Interviewer: What is the target?

Designer: It is an HxlR-type helix-turn-helix protein, paired here with a helical minibinder of 92 residues. Every structure and outcome we discuss is a computational prediction, not a measurement.

Interviewer: The target sequence is: MSVNCKSSYNCPVEATIDLIGGKYKSVILWHLMGKTLRYSELHKLVPKATDKMLAQQLRELENDGLINRKVYPVVPPKTEYSLTDFGNTLAPILDAMCDWGTVYLDEVNILPTCCKSQK

The starting binder is: SMSSSALMMRMLELSREILEGPPDGDFGALEREFARLVVEAREVNLELLEWRIQHRIERLERRGLADSEAARTLRRLKRHVEEQMRERARAQ

The two are predicted to dock like this:
């Protein structure tokens, strides 16, 4: 296995963390499962992220080959995001993260905003 | 009996197995176990469990699988959770 001059890993979990680590990357990927979303739709789903941070996270995910970005030549510009085939292979991991988080939130008696009805 | 965390995890596992399709095709066995556990799960947050099941139903619907056995079974799980929510409300 050749070593990339910009990275090396002690174990495979580190590689996964490098690609989807941090608060926003995994959540972005989660919301894109089975969906194509516009930038504004993604921002509503990750409201704590600044525009700068969300744009940065999306660029990194695109550069890492996990999401597709489609730009429509209209004014104002419309951008859509979806998972690549490679990004879709993360689905079992994202699902397991959500299940584990669900058990944790139950244990600490927290109901996240997404679980509340629209009304 | 199982702890609250163990009951929640097992019920989530059952819903995942239903979503993926059991190898033997026996959706009914998974539903029956789920139905038994949800009655036992006095301390489990049923809103959170219902949300997770609903999210899985919606994933199947987006894939054009709204009429699949998996989707029908998950809707039955959701109804079991809703019934238990009503039972808890009456017990207050």
């Amino acid at each position: 296995m050749s070593v990339n001059c910009k990275s090396s890993y002690n174990c495979p979990v580190e590689a996964t963390i490098d690609l989807i680590g941090g608060k926003y990357k995994s959540v972005i990927l989660w919301h894109l499962m089975g969906k194509t979303l516009r930038y504004s739709e993604l921002h509503k789903l990750v409201p704590k992220a600044t525009d700068k941070m969300l744009a940065q996270q999306l660029r990194e995910l695109e550069n890492d080959g996990l999401i597709n970005r489609k730009v429509y030549p209209v004014v104002p510009p419309k951008t859509e995001y979806s998972l690549t085939d490679f990004g879709n292979t993360l689905a079992p991991i994202l699902d397991a993260m959500c299940d584990w988080g669900t058990v944790y939130l139950d244990e600490v008696n927290i109901l996240p905003t997404c679980c509340k009805s629209q009304k | 009996s199982m702890s609250s965390s163990a009951l929640m995890m097992r019920m989530l596992e059952l819903s995942r197995e239903i979503l993926e399709g059991p190898p033997d095709g026996d959706f009914g066995a998974l539903e029956r176990e789920f139905a038994r556990l949800v009655v036992e799960a006095r301390e489990v947050n049923l809103e959170l469990l219902e949300w997770r099941i609903q999210h899985r139903i919606e994933r199947l619907e987006r894939r054009g699988l709204a009429d699949s056995e998996a989707a029908r079974t998950l809707r039955r799980l959701k109804r079991h959770v809703e019934e238990q929510m009503r039972e808890r409300a009456r017990a207050q």

Where is the site?

Designer: It centers on the target helix carrying Asp95, Cys98, Asp99, Thr102, Val103, Leu105 and Asp106. It extends to Leu111, Pro112, Cys114 and Cys115, and to a patch from Trp30 to Lys35. The binder faces it with helices 1 and 3.

Interviewer: The first round changes the binder's Glu50 to Arg. What happens?

Designer: It is predicted to be tolerated, with no real gain. Glu50, on helix 3, has no lasting contact with the target, and arginine only grazes the target's Gln118. The starting binder stays the best design so far.

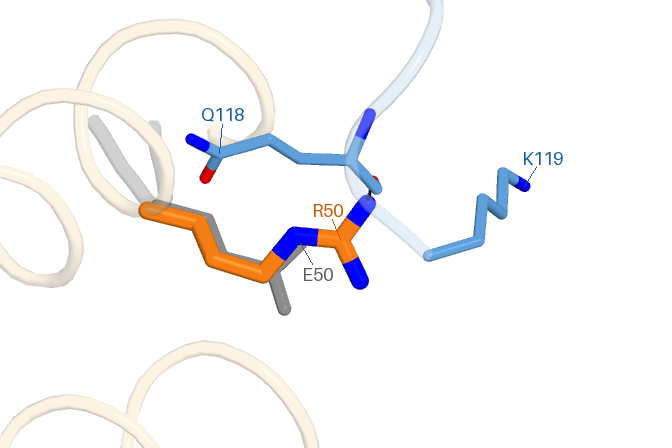
Glu50 to Arg near target Gln118 and Lys119, with the old side chain gray, the new one orange and target residues blue. The close-ups each come from a single predicted structure, whose polar contacts are dashed; the discussion ignores those that don't recur across predictions.

Interviewer: What about Ser4 to Asn, Leu48 to Trp and Arg62 to Ser?

Designer: Together they are expected to reduce affinity. No reliable binding arrangement emerges, so only the old contacts are known. Ser4 brushes the target's Asp106, Arg62 hydrogen-bonds to its Met33 backbone, and Leu48 nestles among its Leu105, Asp106, Leu111 and Pro112. Tryptophan may be too bulky there, though that edit is not isolated.

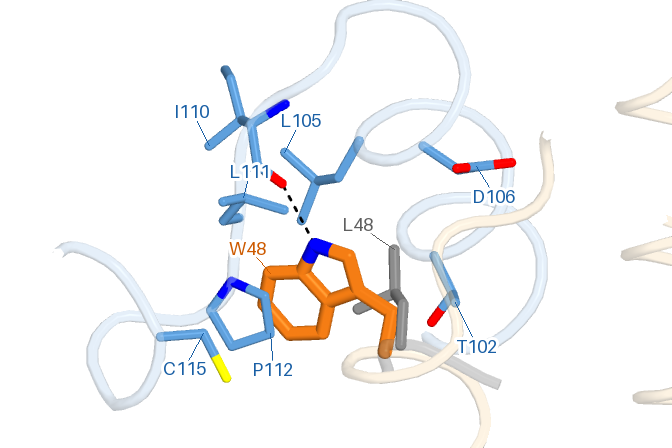
Leu48 to Trp, with target Leu105, Asp106, Leu111 and Pro112.

Interviewer: And Val44 to Thr alone?

Designer: Predicted affinity is about unchanged. Both side chains, similar in shape, only skim the target's Asp106, so the added hydroxyl seems to offer little.

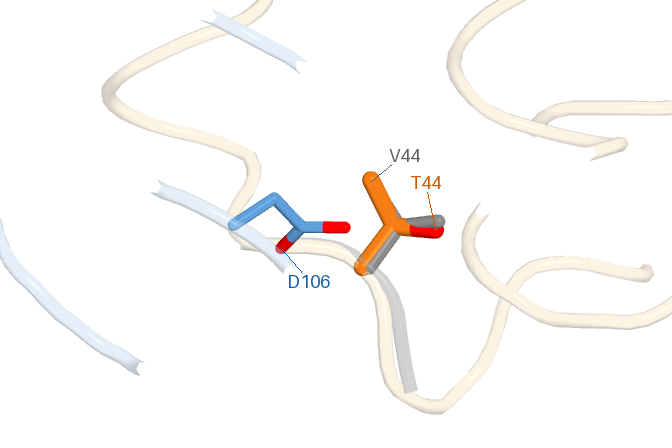
Val44 to Thr beside target Asp106.

Interviewer: Next come Arg16 to Lys, Glu47 to Leu and Arg62 to Glu.

Designer: That set is predicted to be severely damaging, leaving no dependable complex. Beforehand, Arg16 lightly touches the target's Asp95, Glu47 rests on its Leu111, and Arg62 lies against its Met33 and Lys35. Glutamate might seem a natural partner for that lysine, but the old contacts do not explain the loss.

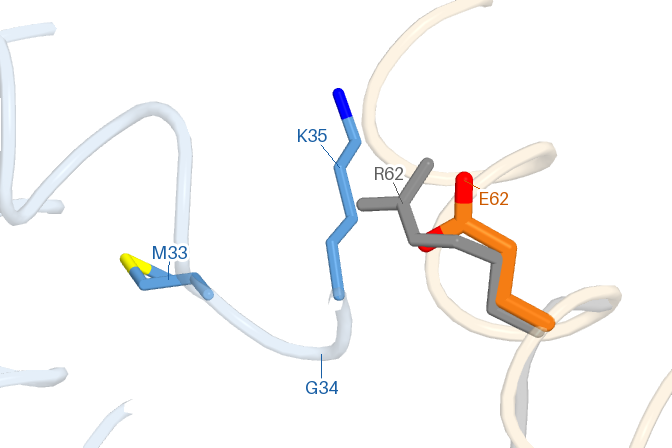
Arg62 to Glu, laid onto the earlier design's pose, with target Met33, Gly34 and Lys35.

Interviewer: How do Met9 to Arg, Leu19 to Phe and Arg62 to Val fare?

Designer: They are expected to enhance affinity, and all carry forward into the best design so far. On helix 1, Arg9 keeps methionine's contact with the target's Val103 but not Trp100, while position 19 stays off the interface. Val62 sits against the target's Gly34, giving up the Met33 hydrogen bond but removing a positive charge near Lys35. The binder's Ser4 also gains a hydrogen bond to Asp106. No single edit can take the credit.

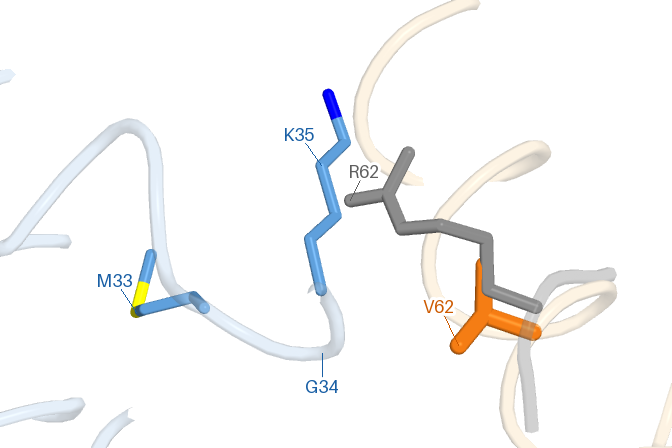
Arg62 to Val, with target Met33, Gly34 and Lys35.

Interviewer: From there, what do Val44 to Lys, Glu47 to Phe and Arg52 to Lys do?

Designer: The combination is computed to be unfavorable and is not kept. Lys44 hydrogen-bonds to the target's Asn109, Phe47 shifts from Leu111 to Cys115, and Lys52 retains the salt bridges to Asp95 and Asp99. New polar contacts form at Asp106, but the binder's Met8 leaves Val103 and Asp106, and Asn45 loses its backbone hydrogen bond to Asp106. Those losses may outweigh the additions.

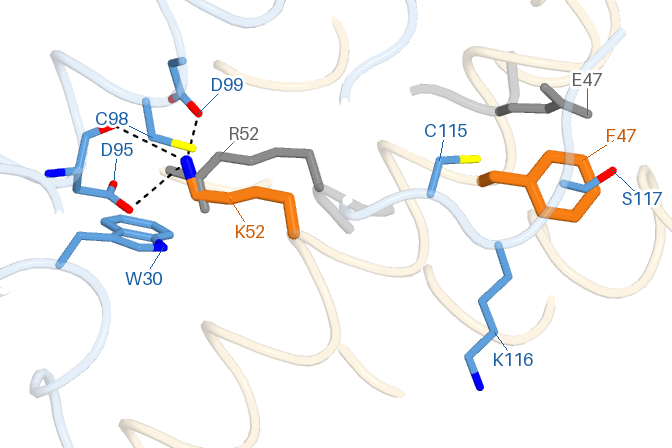
Arg52 to Lys and Glu47 to Phe, with target Trp30, Asp95, Cys98, Asp99 and Cys115.

Interviewer: Take Leu12 to Asn, Asn45 to Ser and Leu48 to Glu.

Designer: A steep reduction in affinity is expected, and the binder has no trustworthy placement. Leu12 had lain against the target's Asp99 and Thr102, Asn45 had bonded to Asp106, and Leu48 had filled the patch around Leu105 and Leu111. Making both leucines polar plausibly weakens the hydrophobic contact, and Glu48 would bring negative charge near Asp106.

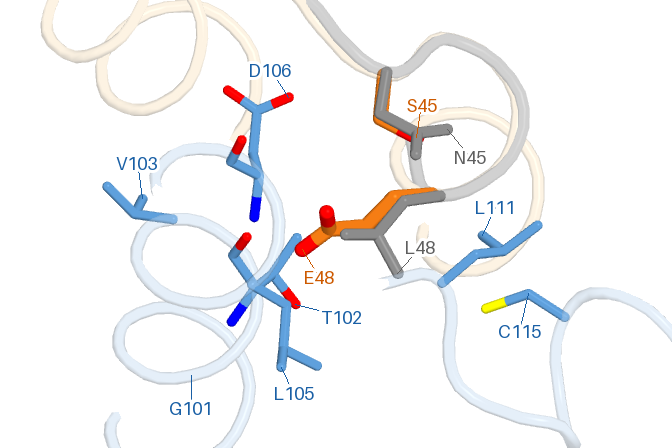
Leu48 to Glu and Asn45 to Ser, laid onto the earlier design's pose, with target Leu105, Asp106 and Leu111.

Interviewer: What of Ser5 to Gln, Arg9 to Ala and Glu47 to Asp?

Designer: These are predicted to be damaging. Gln5 trades serine's hydrogen bond with the target's Glu107 for contact with Val103. The shorter Ala9 and Asp47 scarcely reach the target's Val103 and Leu111, respectively, which suggests that side-chain length helps cover these hydrophobic residues.

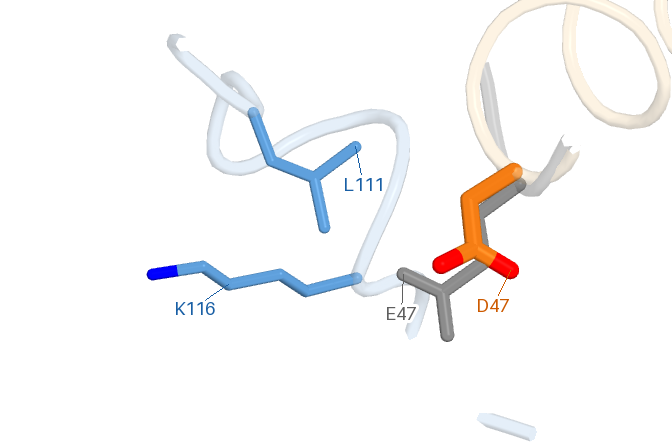
Glu47 to Asp, with target Leu111 and Lys116.

Interviewer: And Arg52 to Asp by itself?

Designer: It is computed to be strongly unfavorable, with no credible bound structure. Arg52, on helix 3, forms salt bridges with the target's Asp95 and Asp99 and leans on Cys98. Aspartate would remove those bridges and set a negative charge beside two others. Here the loss traces to one position.

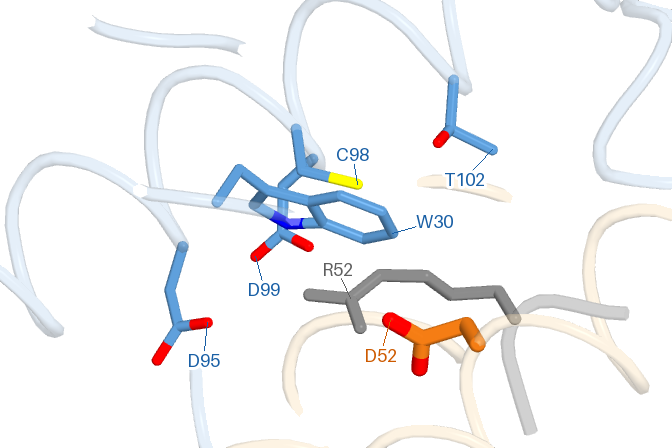
Arg52 to Asp, with target Asp95, Cys98 and Asp99.

Interviewer: Then Leu12 to Ala, Glu47 to Arg and Arg59 to Glu?

Designer: Affinity is expected to be greatly reduced, and the complex becomes uncertain. Alanine would cover less of the target's Asp99 and Thr102, Arg47 changes the side chain resting on Leu111, and Glu59 would turn a salt bridge with Asp95 into repulsion. Their separate shares are unknown.

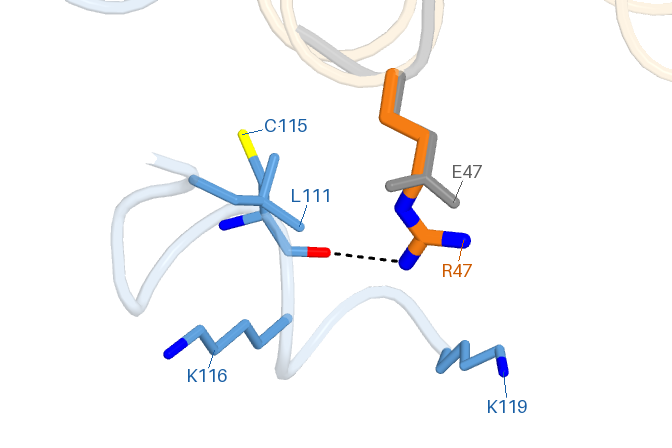
Glu47 to Arg, with target Leu111, Cys115 and Lys116.

Interviewer: What does Val44 to Thr do in the current binder?

Designer: Again it is predicted to be tolerated, without benefit. Either residue makes only glancing contact with the target's Asp106, and valine stays.

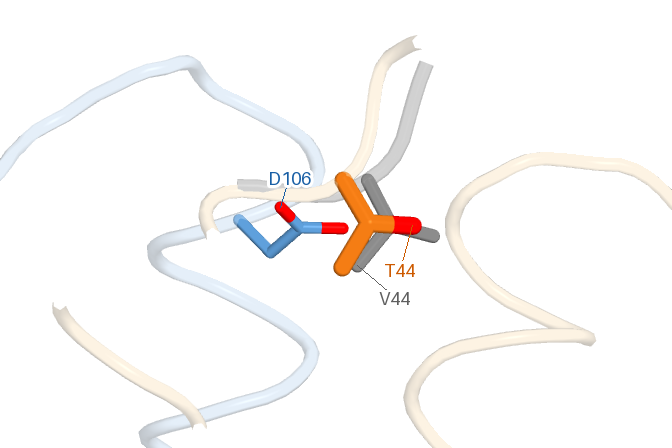
Val44 to Thr next to target Asp106.

Interviewer: How about Arg9 to Glu, Asn45 to Thr and Glu47 to Phe?

Designer: The computed effect is neutral, so the best design so far stands. Glu9 still meets the target's Val103 and Phe47 its Leu111, suggesting that reach matters more than charge at these positions. Thr45 keeps the backbone hydrogen bond to Asp106 and adds another. The binder's Arg42 engages Asp106 and Val44 meets Asn109, while Ser5 loses its bond to Glu107.

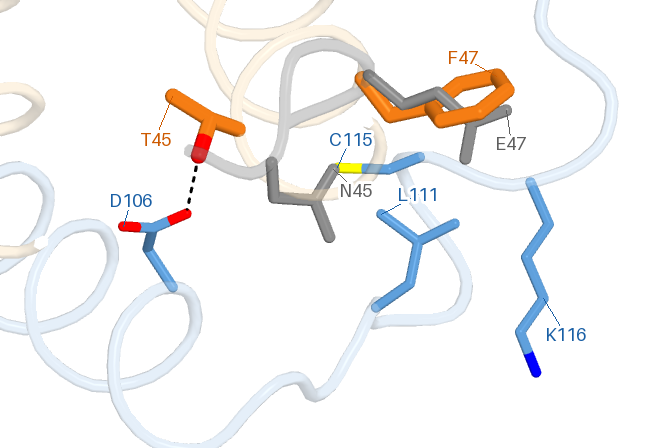
Glu47 to Phe and Asn45 to Thr, with target Asp106, Leu111 and Cys115.

Interviewer: Consider Met8 to Ile, Glu43 to Gln and Arg52 to Met.

Designer: They are predicted to be highly damaging, and no convincing complex forms. Met8 had spanned the target's Thr102, Val103 and Asp106, whereas Glu43 hardly met Asp106. Methionine at 52 cannot form salt bridges with Asp95 and Asp99, a likely contributor, though the other edits may matter too.

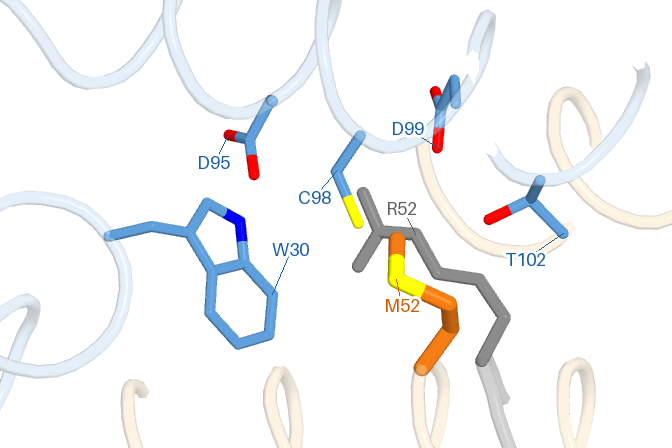
Arg52 to Met, with target Asp95, Cys98 and Asp99.

Interviewer: What follows from Glu47 to Lys, Arg52 to Gln and Arg59 to His?

Designer: This round is computed to be very unfavorable, with the binder's position unresolved. Besides altering the residue against the target's Leu111, it replaces both arginines paired with Asp95. Glutamine and histidine can hydrogen-bond, but being neutral or mostly so, they probably compensate poorly for acidic neighbors.

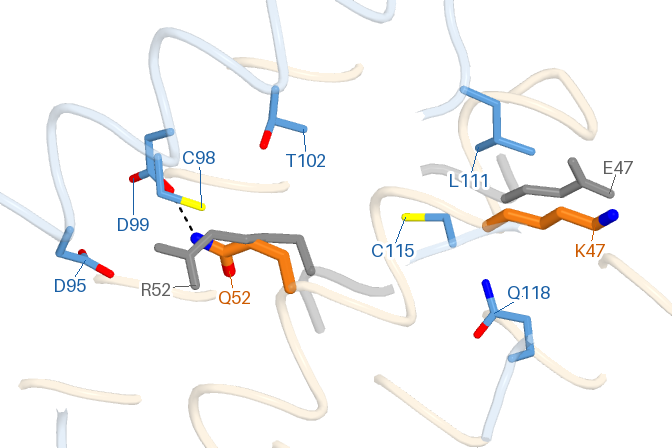
Arg52 to Gln and Glu47 to Lys, with target Asp95, Asp99 and Leu111.

Interviewer: Now Leu12 to Ile, Glu50 to Arg and Val62 to Arg?

Designer: These are predicted to be advantageous, and all enter the best design so far. Ile12 keeps leucine's contacts with the target's Asp99 and Thr102, and Arg50 makes no persistent contact. Arg62 returns, loosely approaching the target's Met33, Gly34 and Lys35. The binder's Ser4 loses its bond to Asp106, and Met8 leaves Thr102. The contacts do not explain the gain, but arginine's return cautions against crediting the earlier one to Val62.

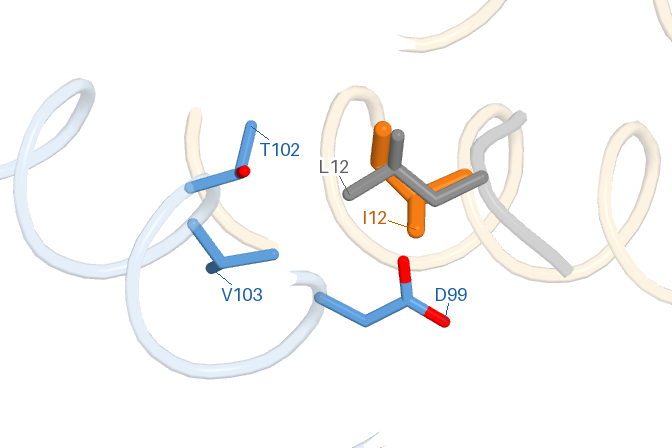
Leu12 to Ile, with target Asp99, Thr102 and Val103.

Interviewer: On that binder, what about Asn45 to Leu, Glu47 to Asp and Leu48 to Phe?

Designer: They are expected to reduce affinity sharply, and no arrangement is predicted with confidence. All lie along one stretch of helix 3, where Asn45 bonds to the target's Asp106, Glu47 meets Leu111, and Leu48 touches residues from Thr102 to Cys115. A rigid aromatic ring may fit that hollow poorly, but its neighbors change as well.

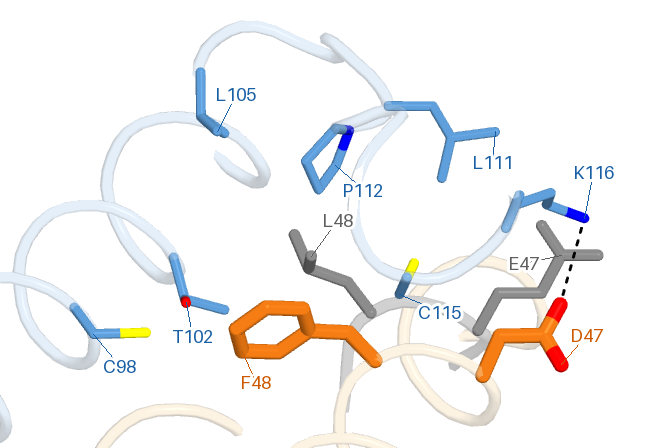
Leu48 to Phe and Glu47 to Asp, with target Thr102, Leu105, Leu111 and Cys115.

Interviewer: And Leu48 to Phe with Arg52 to Lys and Arg56 to Gln?

Designer: The set is computed to be heavily unfavorable. Phe48 keeps most of leucine's contacts, losing the target's Asp106, so the ring can be accommodated. Lys52 holds Asp99 but lets go of Asp95 and Cys98, and Gln56 loses arginine's salt bridge to Asp99. Weaker charge pairing is a plausible cause, evidently not offset by a new bond from the binder's Arg62 to the Gly34 backbone.

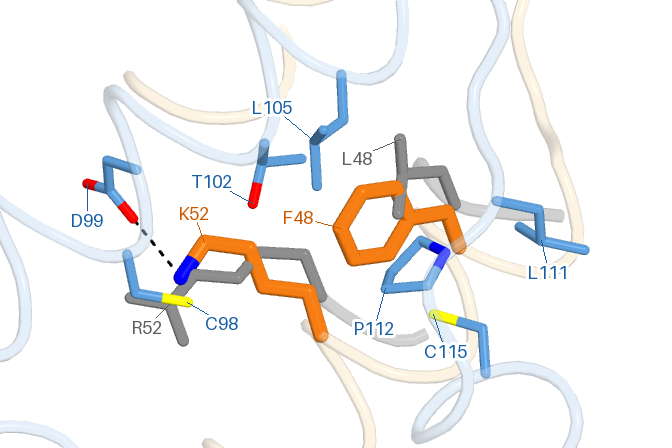
Leu48 to Phe and Arg52 to Lys, with target Cys98, Asp99, Leu105 and Leu111.

Interviewer: What does Asn45 to Gly do alone?

Designer: It is expected to enhance affinity and is carried forward. The backbone hydrogen bond to the target's Asp106 survives without a side chain. The binder's Arg42 gains a bond to the Asp106 backbone and Val44 meets Asn109, while Arg9 leaves Val103. Glycine may let the start of helix 3 settle differently, although similar contacts appeared in the Thr45 round without a net gain.

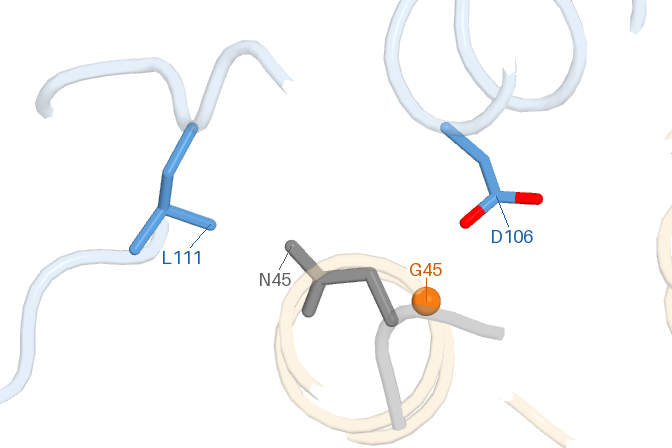
Asn45 to Gly, with target Asp106 and Leu111.

Interviewer: Which design is best overall?

Designer: That one, with a confidently modelled interface and far better predicted binding than the start. It carries Met9 to Arg, Leu12 to Ile, Leu19 to Phe, Asn45 to Gly and Glu50 to Arg.

Its sequence is: SMSSSALMRRMIELSREIFEGPPDGDFGALEREFARLVVEAREVGLELLRWRIQHRIERLERRGLADSEAARTLRRLKRHVEEQMRERARAQ

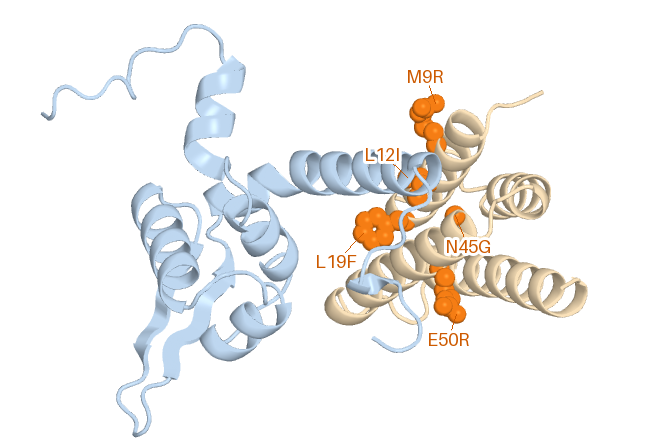
The whole final complex, with the target pale blue, the binder pale orange and side chains that differ from the start as orange spheres.

Interviewer: So what does this target want from a binder?

Designer: The predictions favor positive charge facing its Asp95 and Asp99, supplied by the binder's Arg52, Arg56 and Arg59, with the clearest evidence for Arg52. They favor leucine at 48 against the target's Leu105, Leu111 and Pro112, and leucine or isoleucine at 12 against Asp99 and Thr102. Around the target's Asp106, they favor glycine at 45, bonding through its backbone, with Arg42 alongside.

The binder's Met8 covers Val103, Trp51 covers the target's cysteines at 98, 114 and 115, and His55 meets Trp30, though the latter two are never varied. Binder positions 9, 50 and 62 appear more permissive, and 47 seems to need enough length to reach Leu111.

Above all, the predictions argue against an acidic residue at 52. From combined edits, and so less firmly, they also argue against removing positive charge at 52, 56 or 59, small or polar residues at 12, and aromatic or charged ones at 48.